Nanobody changes against a Flavobacteriales HTH domain-containing protein

The binder covers a patch of helix and neighbouring strand on an HTH domain-containing protein from Flavobacteriales. The helical part presents a positively charged arginine and lysine along with tyrosine, histidine, leucine and asparagine, while the strands and a nearby loop add more aromatic rings. The binder is a nanobody (VHH). All structures and binding effects described here come from computation, not from measurement.

Target sequence: MDIRIIIRIHNLVHIQQTGSPKSLAENLKLSERMVYHYLNYMKLEMNAPIVYNFKKQSYCYTEDAGFCFVRN

Starting nanobody: EVQLVESGGGTVQPGGSLRLSCEVSGTTVSRYNYGWDRQAPGKQRELVATISIEGTTDYADSVKGRFAISRDKDKNTVYLEMNNLKPEDTAVYYCDVWGTDGRYGDVVMSWGQGTQVTVSS

Structure prediction before any mutation:
């Protein structure tokens, strides 16, 4: 996992401007499958409450839970 | 929760054929993207074949023309047909799923425990 990509995804999720999974993949220069690997990692390992909002066509954080970096 | 159970692995001679099955539970097979990965001892896990939610297939160069991925809505199963098998195809094969839940927008990414394929004389 590249931490720089995680930070980029976080910033886009936070402002609700990721686009669709396909658009996000194009932006990051990754396959859609790799984007889901990053999102799943953030969800499960970083406890990020990420869901897709179909009207905004963006991943967003649910409620007040924030994204936290895991430190050693 | 989406669960995947692989089967159909075994030992075959070079040039032989196998069909791997991936039984899907917790959803219908047509709602997500699926793929097959493999990992040989001491090697990195590599993507072998994918089928998108729209039905578009893609393959690694090493297996193109020999392997075919498909899905069966009636059996809720993803298949990998493997023909003209070679010793370098020896690996544990994993079925995986990824996509966005259309109802709740949840991120779905999961894989099974794998099935062993061994190609030896």
């Amino acid at each position: 996992m590249d931490i720089r990509i995680i930070i980029r995804i976080h910033n886009l999720v936070h402002i609700q401007q990721t686009g669709s999974p396909k658009s996000l993949a194009e932006n990051l220069k990754l396959s859609e499958r790799m984007v889901y690997h990053y999102l799943n990692y953030m969800k499960l390992e970083m406890n990020a409450p990420i869901v897709y909002n179909f009207k905004k066509q963006s991943y967003c954080y649910t409620e007040d839970a924030g994204f936290c970096f895991v430190r050693n | 929760e989406v669960q995947l159970v692989e089967s159909g692995g075994g030992t075959v001679q070079p040039g032989g054929s196998l069909r791997l099955s991936c039984e899907v539970s917790g959803t219908t097979v047509s709602r997500y993207n699926y793929g097959w990965d493999r990992q040989a001892p001491g090697k990195q896990r590599e993507l072998v074949a994918t089928i998108s939610i729209e039905g578009t297939t893609d393959y690694a160069d090493s297996v193109k023309g020999r392997f075919a991925i498909s899905r069966d809505k009636d059996k809720n199963t993803v298949y990998l047909e493997m023909n003209n098998l070679k010793p370098e195809d020896t690996a544990v094969y994993y079925c995986d799923v990824w996509g966005t839940d259309g109802r709740y927008g949840d991120v779905v990414m999961s894989w099974g425990q794998g099935t062993q394929v061994t190609v030896s004389s």

Residues are numbered sequentially along each chain, not by an antibody scheme. In the starting model, the target's Arg33 forms salt bridges with the binder's framework Asp37 and CDR3 Asp96, and lies against framework Leu47. The other main contacts come from the CDR3 loop. Trp98 rests on target Arg33 and Tyr36, and Met109 covers target Arg33, Tyr36, His37 and Asn40.

Binder Thr100 hydrogen-bonds to target Tyr36 and Tyr59, adds a backbone hydrogen bond to Tyr36, and sits against Tyr52 and Phe54. Binder Gly105 pairs backbone to backbone with target Tyr52. Binder Val107 fits against target Leu39, Asn40 and Tyr59 and makes a backbone hydrogen bond to Lys43. This design is the initial lead. Every change below is in the binder, and each mutant is made from the current lead and compared with it.

Asp96Glu + Trp98Asp is predicted to bind worse. The changes lengthen the acid that pairs with target Arg33 and replace the ring lying on Arg33 and Tyr36 with a small charged group. The mutant cannot be placed reliably on the target, so its contacts are unknown. Lost aromatic packing is a plausible cause, though either change could contribute.

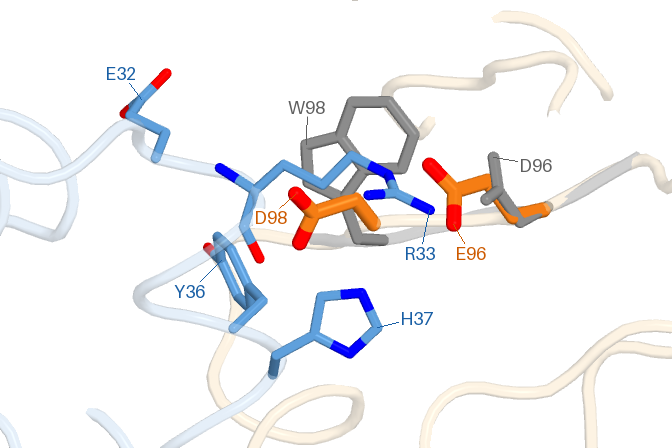
Asp96Glu + Trp98Asp laid onto the lead's pose near target Glu32, Arg33, Tyr36 and His37, with old side chains gray, new ones orange and target residues blue. Throughout, dashed lines are the polar contacts of just the one model drawn; the text goes by what most predictions agree on, which may be fewer bonds.

Thr100Lys + Val107Leu is a poorer predicted binder. Lysine lacks the short hydroxyl-bearing side chain that bonds to target Tyr36 and Tyr59, and leucine needs more room than valine beside target Leu39 and Asn40. Either might spoil a close fit, but there is no dependable model of the complex to tell.

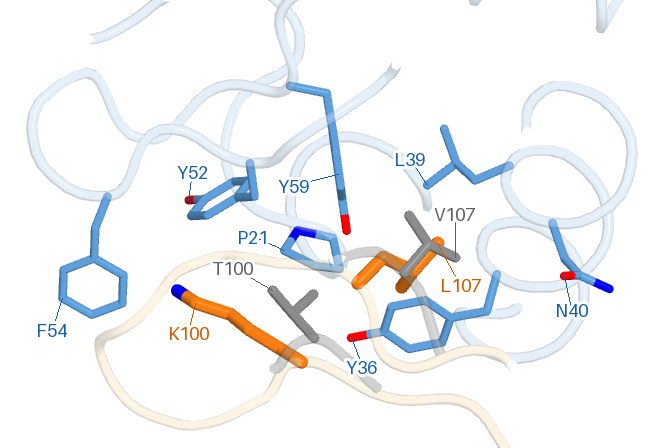
Thr100Lys + Val107Leu among target Pro21, Tyr36, Leu39, Asn40, Tyr52, Phe54 and Tyr59.

With Asp96Met alone, predicted affinity decreases. Methionine is uncharged and cannot keep the aspartate's salt bridge to target Arg33. The mutant's position on the target is uncertain, but the result suggests that this charge pair matters even with the binder's Asp37 still available to the same arginine.

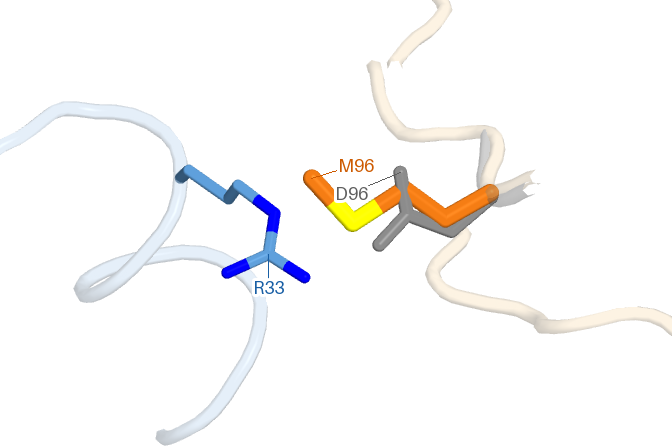
Asp96Met laid onto the lead's pose beside target Arg33.

Asp101Glu is expected to be a weaker binder. The aspartate only grazes target Phe54, and glutamate keeps its charge while adding a methylene group. No trustworthy binding arrangement emerges, and the old contact does not explain the loss.

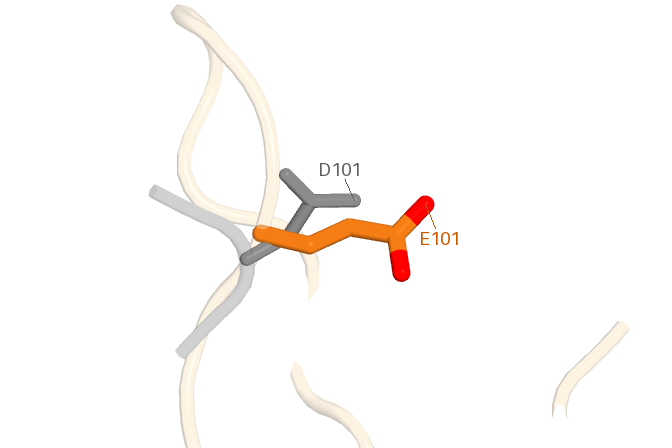
Asp101Glu, with no target residue close enough to be drawn.

Gly102Leu is predicted to bind worse than the current lead. Glycine has only a marginal contact with target Phe54, and the leucine mutant has no well-defined placement. Glycine allows backbone turns that most residues resist, so an effect on loop shape is possible.

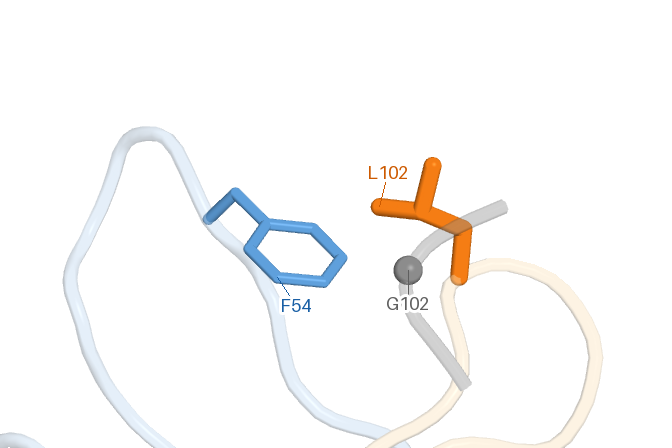
Gly102Leu overlaid on the lead's pose near target Phe54.

Gly102Arg + Val107Pro leaves predicted affinity about the same. Arginine skims target Phe54 as glycine does, so position 102 can accept a large side chain in this setting. Proline keeps the contact with target Leu39 and lies against Tyr36 and Lys43 in place of Asn40 and Tyr59, while the backbone hydrogen bond to Lys43 disappears. Binder Trp111 also gains packing against target His37. These gains and losses may cancel, and the starting design stays the lead.

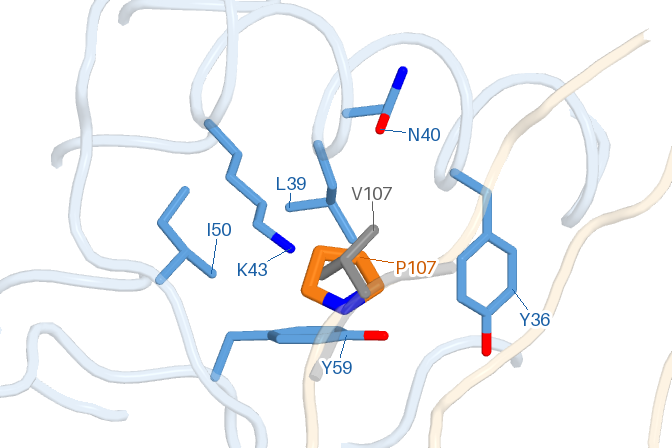
Val107Pro with target Tyr36, Leu39, Asn40, Lys43, Ile50 and Tyr59.

For Gly99Ala + Asp106Glu, predicted affinity decreases. In the lead, Gly99 lightly touches target Tyr36, and Asp106 just reaches target Lys43 and Ile50. Each change adds only a carbon, yet the complex can no longer be modelled with confidence. This pair alone does not show which change is responsible.

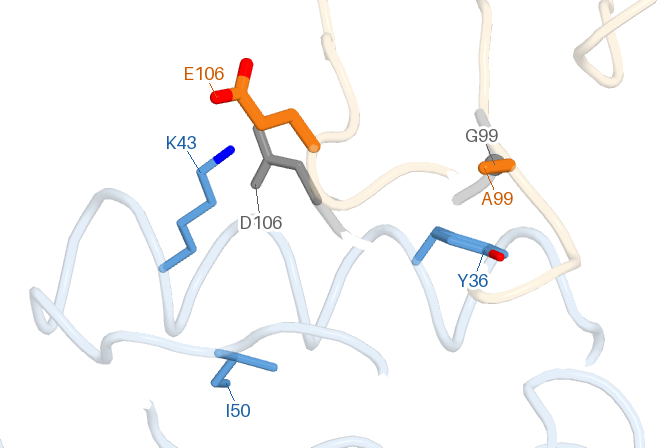
Gly99Ala + Asp106Glu laid onto the lead's pose with target Tyr36, Lys43 and Ile50.

Tyr104Phe is predicted to bind better and becomes the current lead. The change removes the ring's hydroxyl, leaving a more hydrophobic side chain of nearly the same shape. Both residues merely brush target Val51, so the contacts do not account for the gain.

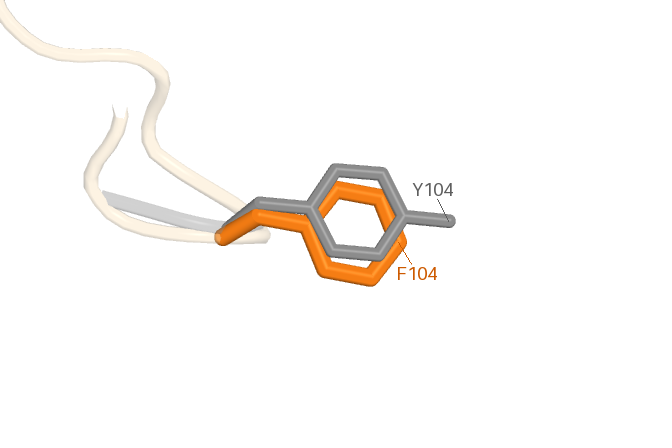
Tyr104Phe, with no target residue near enough to appear.

Asp101Glu + Gly102Pro + Asp106Glu is expected to be a stronger binder, and all three changes are carried forward with Phe104. Where Asp106 only grazes target Val51 in the preceding lead, Glu106 forms a salt bridge with target Lys43, plausibly thanks to its longer reach. Positions 101 and 102 stay at the fringe of target Phe54, and binder Thr100 picks up packing against that ring, a contact that comes and goes between models.

The salt bridge is an appealing explanation, and proline may also stiffen the loop, but no change is isolated here. Asp101Glu alone and Asp106Glu paired with Gly99Ala are both poorer predicted binders on the starting design, so the surrounding sequence seems to matter.

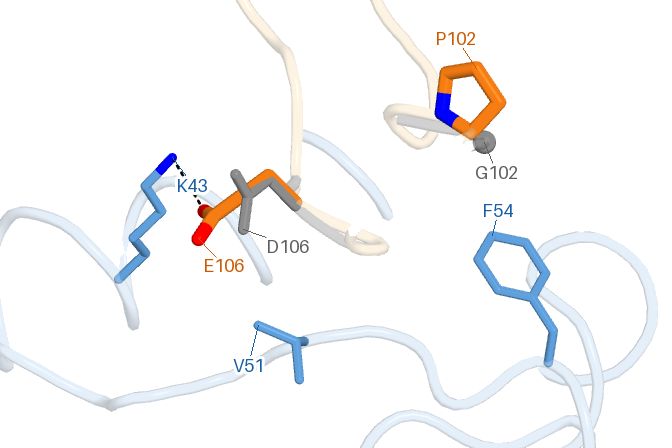
Gly102Pro and Asp106Glu with target Lys43, Val51 and Phe54.

With Arg31Tyr + Trp98Tyr, predicted affinity increases, and this mutant takes over as the current lead. Position 31, in CDR1, has no consistent target contact before or after. Tyr98 lies against target Arg33 and Tyr36 as tryptophan does, preserving a flat aromatic face that suits both an arginine's charged group and another ring. The smaller ring may fit more comfortably, or Tyr31 may act indirectly; the unchanged contacts do not settle it.

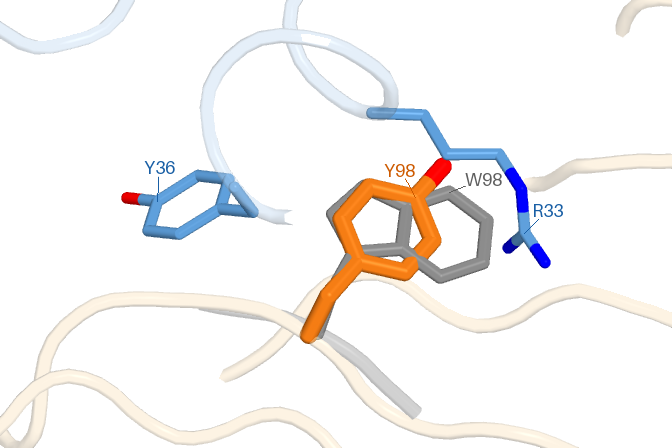
Trp98Tyr beside target Arg33 and Tyr36.

Asn33Ala + Gly99Arg + Phe104Trp is a far poorer predicted binder. The replaced residues make only light contacts: the binder's CDR1 Asn33 with target Glu32 and Tyr36, Gly99 with target Tyr36, and Phe104 with target Val51, Tyr52 and Phe54. The mutant has no reliable docking position. Added bulk at 99 or 104 could disturb CDR3, but losing the asparagine may also matter.

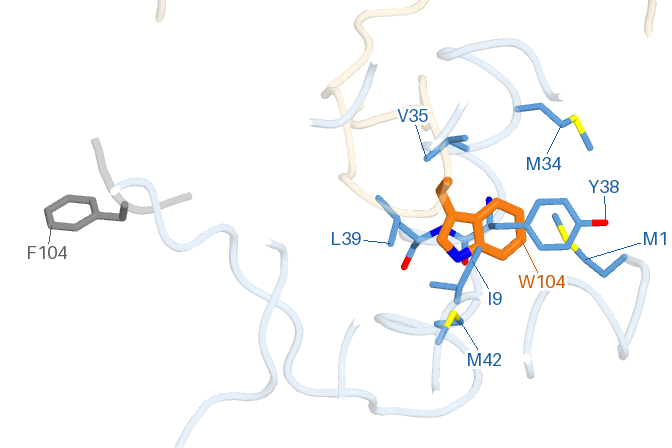
Phe104Trp overlaid on the lead's pose, with target Met1, Ile9, Met34, Val35, Tyr38, Leu39 and Met42 drawn.

Thr100Leu is predicted to bind far worse. Leucine still reaches the target, lying against Pro21, Tyr36, Tyr52 and Tyr59, but threonine's hydrogen bonds to Tyr36 and Tyr59 are gone, including the backbone one. Although lined with rings, this site also presents tyrosine hydroxyls that benefit from a polar partner. Hydrophobic contact apparently cannot make up for those bonds.

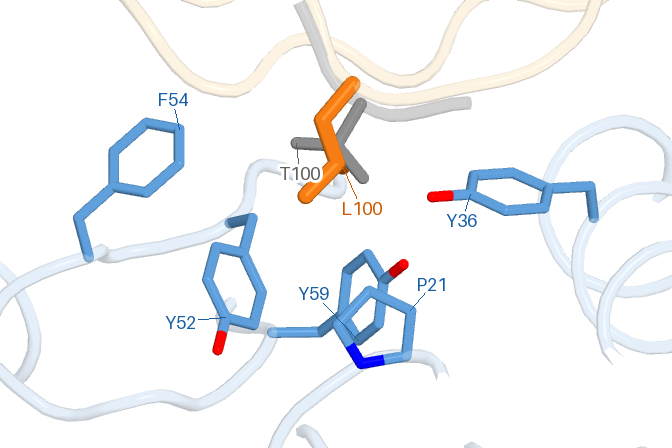
Thr100Leu among target Pro21, Tyr36, Tyr52, Phe54 and Tyr59.

For Thr100Met + Gly105Leu + Glu106Gln, predicted affinity decreases sharply. Methionine removes the hydroxyl that serves target Tyr36 and Tyr59, leucine adds bulk where the binder's backbone pairs with target Tyr52, and glutamine neutralizes the partner of target Lys43. Any of these could be costly, and the modelled complex is too uncertain to separate them.

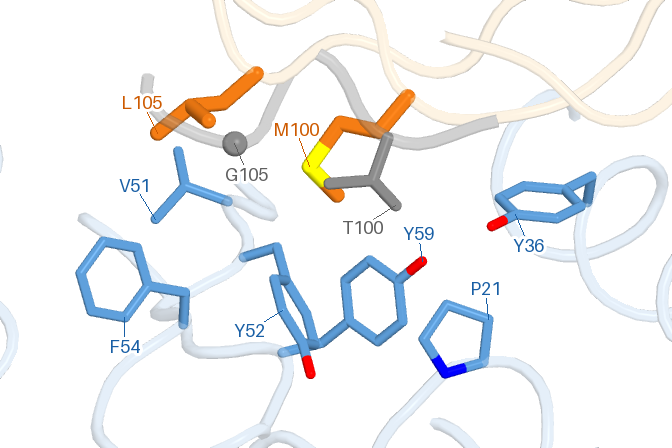
Thr100Met and Gly105Leu with target Pro21, Tyr36, Val51, Tyr52, Phe54 and Tyr59.

Asp96Glu + Tyr98Asp + Phe104Gln is expected to be a much weaker binder. It alters the acid paired with target Arg33, removes the ring against Arg33 and Tyr36, and takes away the ring skirting target Val51, Tyr52 and Phe54. Its own contacts cannot be established. Like Asp96Glu + Trp98Asp, it suggests that extra negative charge near the arginine is no substitute for aromatic packing.

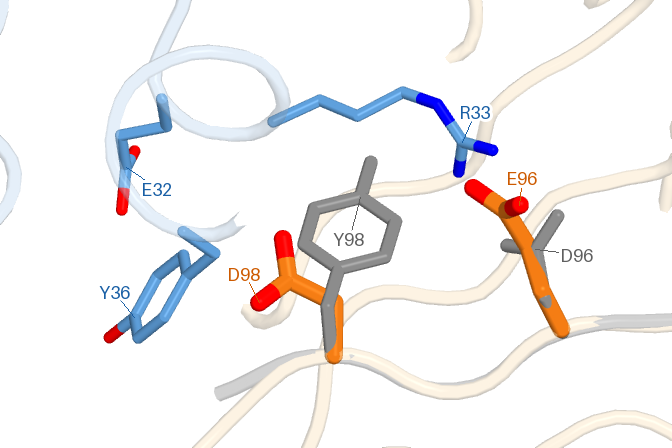
Asp96Glu and Tyr98Asp laid onto the lead's pose near target Glu32, Arg33 and Tyr36.

Thr100Ser + Arg103Trp + Val108Ile is predicted to bind much worse. Serine retains a hydroxyl but lacks threonine's methyl group, which may help orient it and pack against target Tyr52. In the lead, Arg103 has only slight contact with target Phe54, as does Val108 with target Tyr36. With three changes and no credible placement, the result does not show whether serine alone would be tolerated.

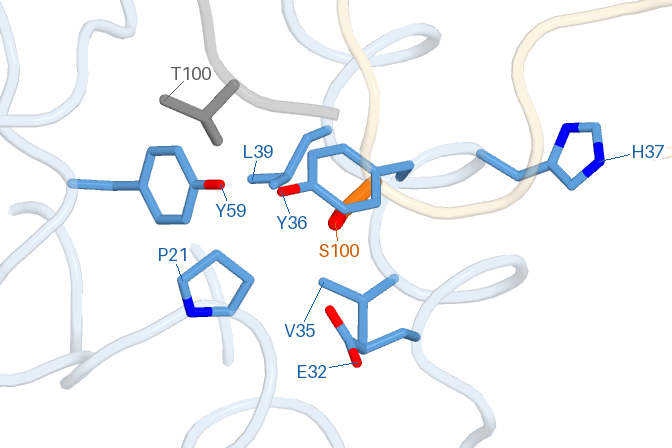
Thr100Ser overlaid on the lead's pose amid target Pro21, Glu32, Val35, Tyr36, His37, Leu39 and Tyr59.

Tyr98Lys is a much poorer predicted binder. It exchanges the ring resting on target Arg33 and Tyr36 for a flexible, positively charged chain. How the mutant would sit is unresolved, but lost packing and repulsion from the arginine are both reasonable causes. The acidic replacements at 98 also occur in poorer predicted binders, which points to the missing ring as the shared problem.

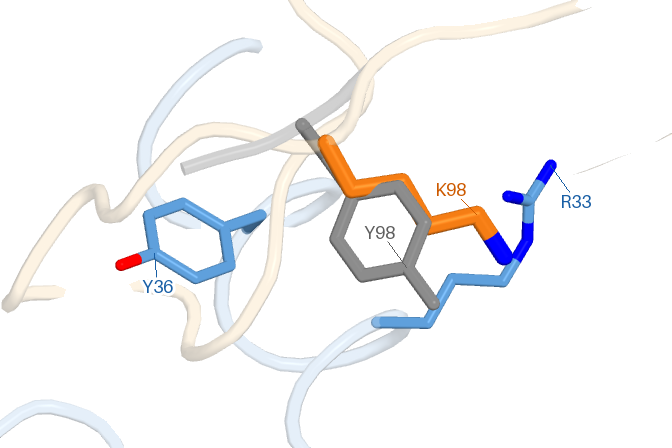
Tyr98Lys laid onto the lead's pose beside target Arg33 and Tyr36.

With Gly99Ala alone, predicted affinity decreases greatly. Glycine hardly contacts target Tyr36, and the alanine mutant yields no convincing complex. Position 99 lies between the binder's Tyr98 and Thr100, so even a methyl group may crowd the loop or shift the backbone that positions them. This change could also account for the earlier result with Gly99Ala + Asp106Glu.

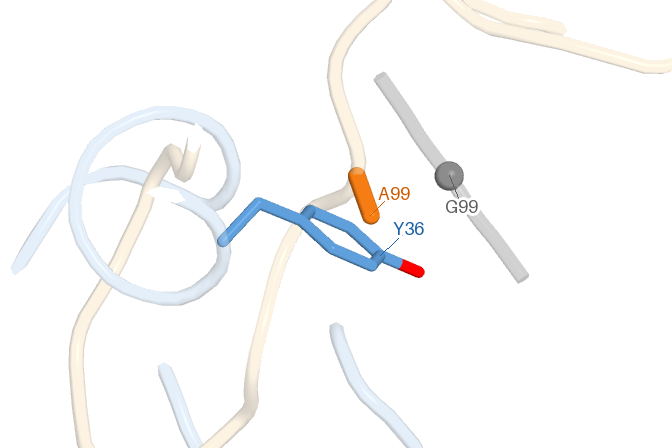
Gly99Ala overlaid on the lead's pose next to target Tyr36.

Pro102Glu + Phe104Tyr is expected to be a weaker binder. Glu102 grazes target Phe54 as proline does, while Tyr104 keeps faint contacts with target Val51 and Tyr52 but loses the one with Phe54. Such small differences explain little. The direction agrees with the earlier predicted preference for phenylalanine at 104, though loss of proline's rigidity may contribute.

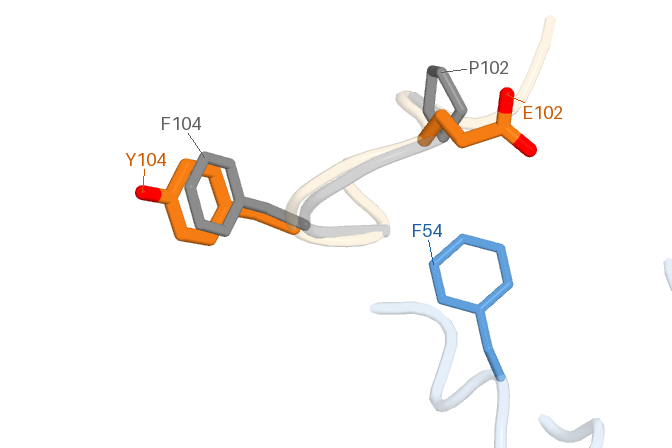
Pro102Glu + Phe104Tyr with target Phe54.

The best design overall is the lead carrying Arg31Tyr + Trp98Tyr + Asp101Glu + Gly102Pro + Tyr104Phe + Asp106Glu. It is predicted to bind far better than the starting nanobody, and its interface is modelled with moderate confidence.

Final nanobody: EVQLVESGGGTVQPGGSLRLSCEVSGTTVSYYNYGWDRQAPGKQRELVATISIEGTTDYADSVKGRFAISRDKDKNTVYLEMNNLKPEDTAVYYCDVYGTEPRFGEVVMSWGQGTQVTVSS

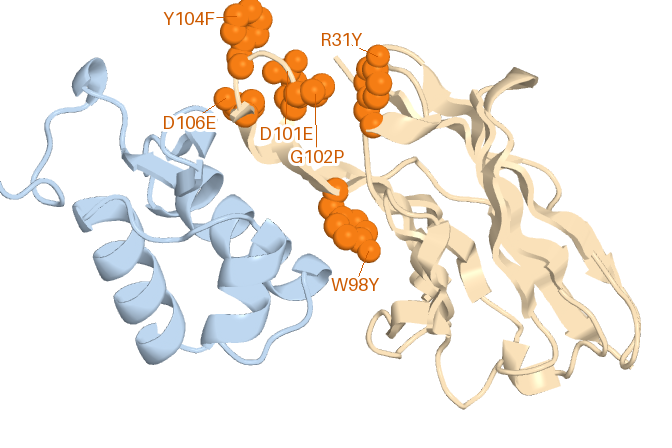
The whole final complex, with the target pale blue, the binder pale orange and the side chains that differ from the start as orange spheres.

Against this target, the predictions favor a binder that meets the basic residues with acids and the tyrosines with both packing and hydrogen bonds. Around target Arg33, that means keeping binder Asp37, Leu47 and Asp96, with an aromatic ring at 98 that also covers target Tyr36. Threonine is preferred at 100, where it bonds to target Tyr36 and Tyr59, and glycine at 99. The favored design also has Gly105 paired with the backbone of target Tyr52, glutamate at 106 reaching target Lys43, and hydrophobic Val107 and Met109 along the helix, although their individual contributions are not isolated. At the edge, phenylalanine is favored over tyrosine at 104, while Tyr31, Glu101 and Pro102 are supported only in combinations.

The predictions disfavor removing the acid at 96, replacing the ring at 98 with a charged side chain, adding even a small side chain at 99, and trading the hydrogen bonds at 100 for hydrophobic bulk. They also argue for care at CDR3 positions that scarcely contact the target, since small changes there can move predicted affinity in either direction.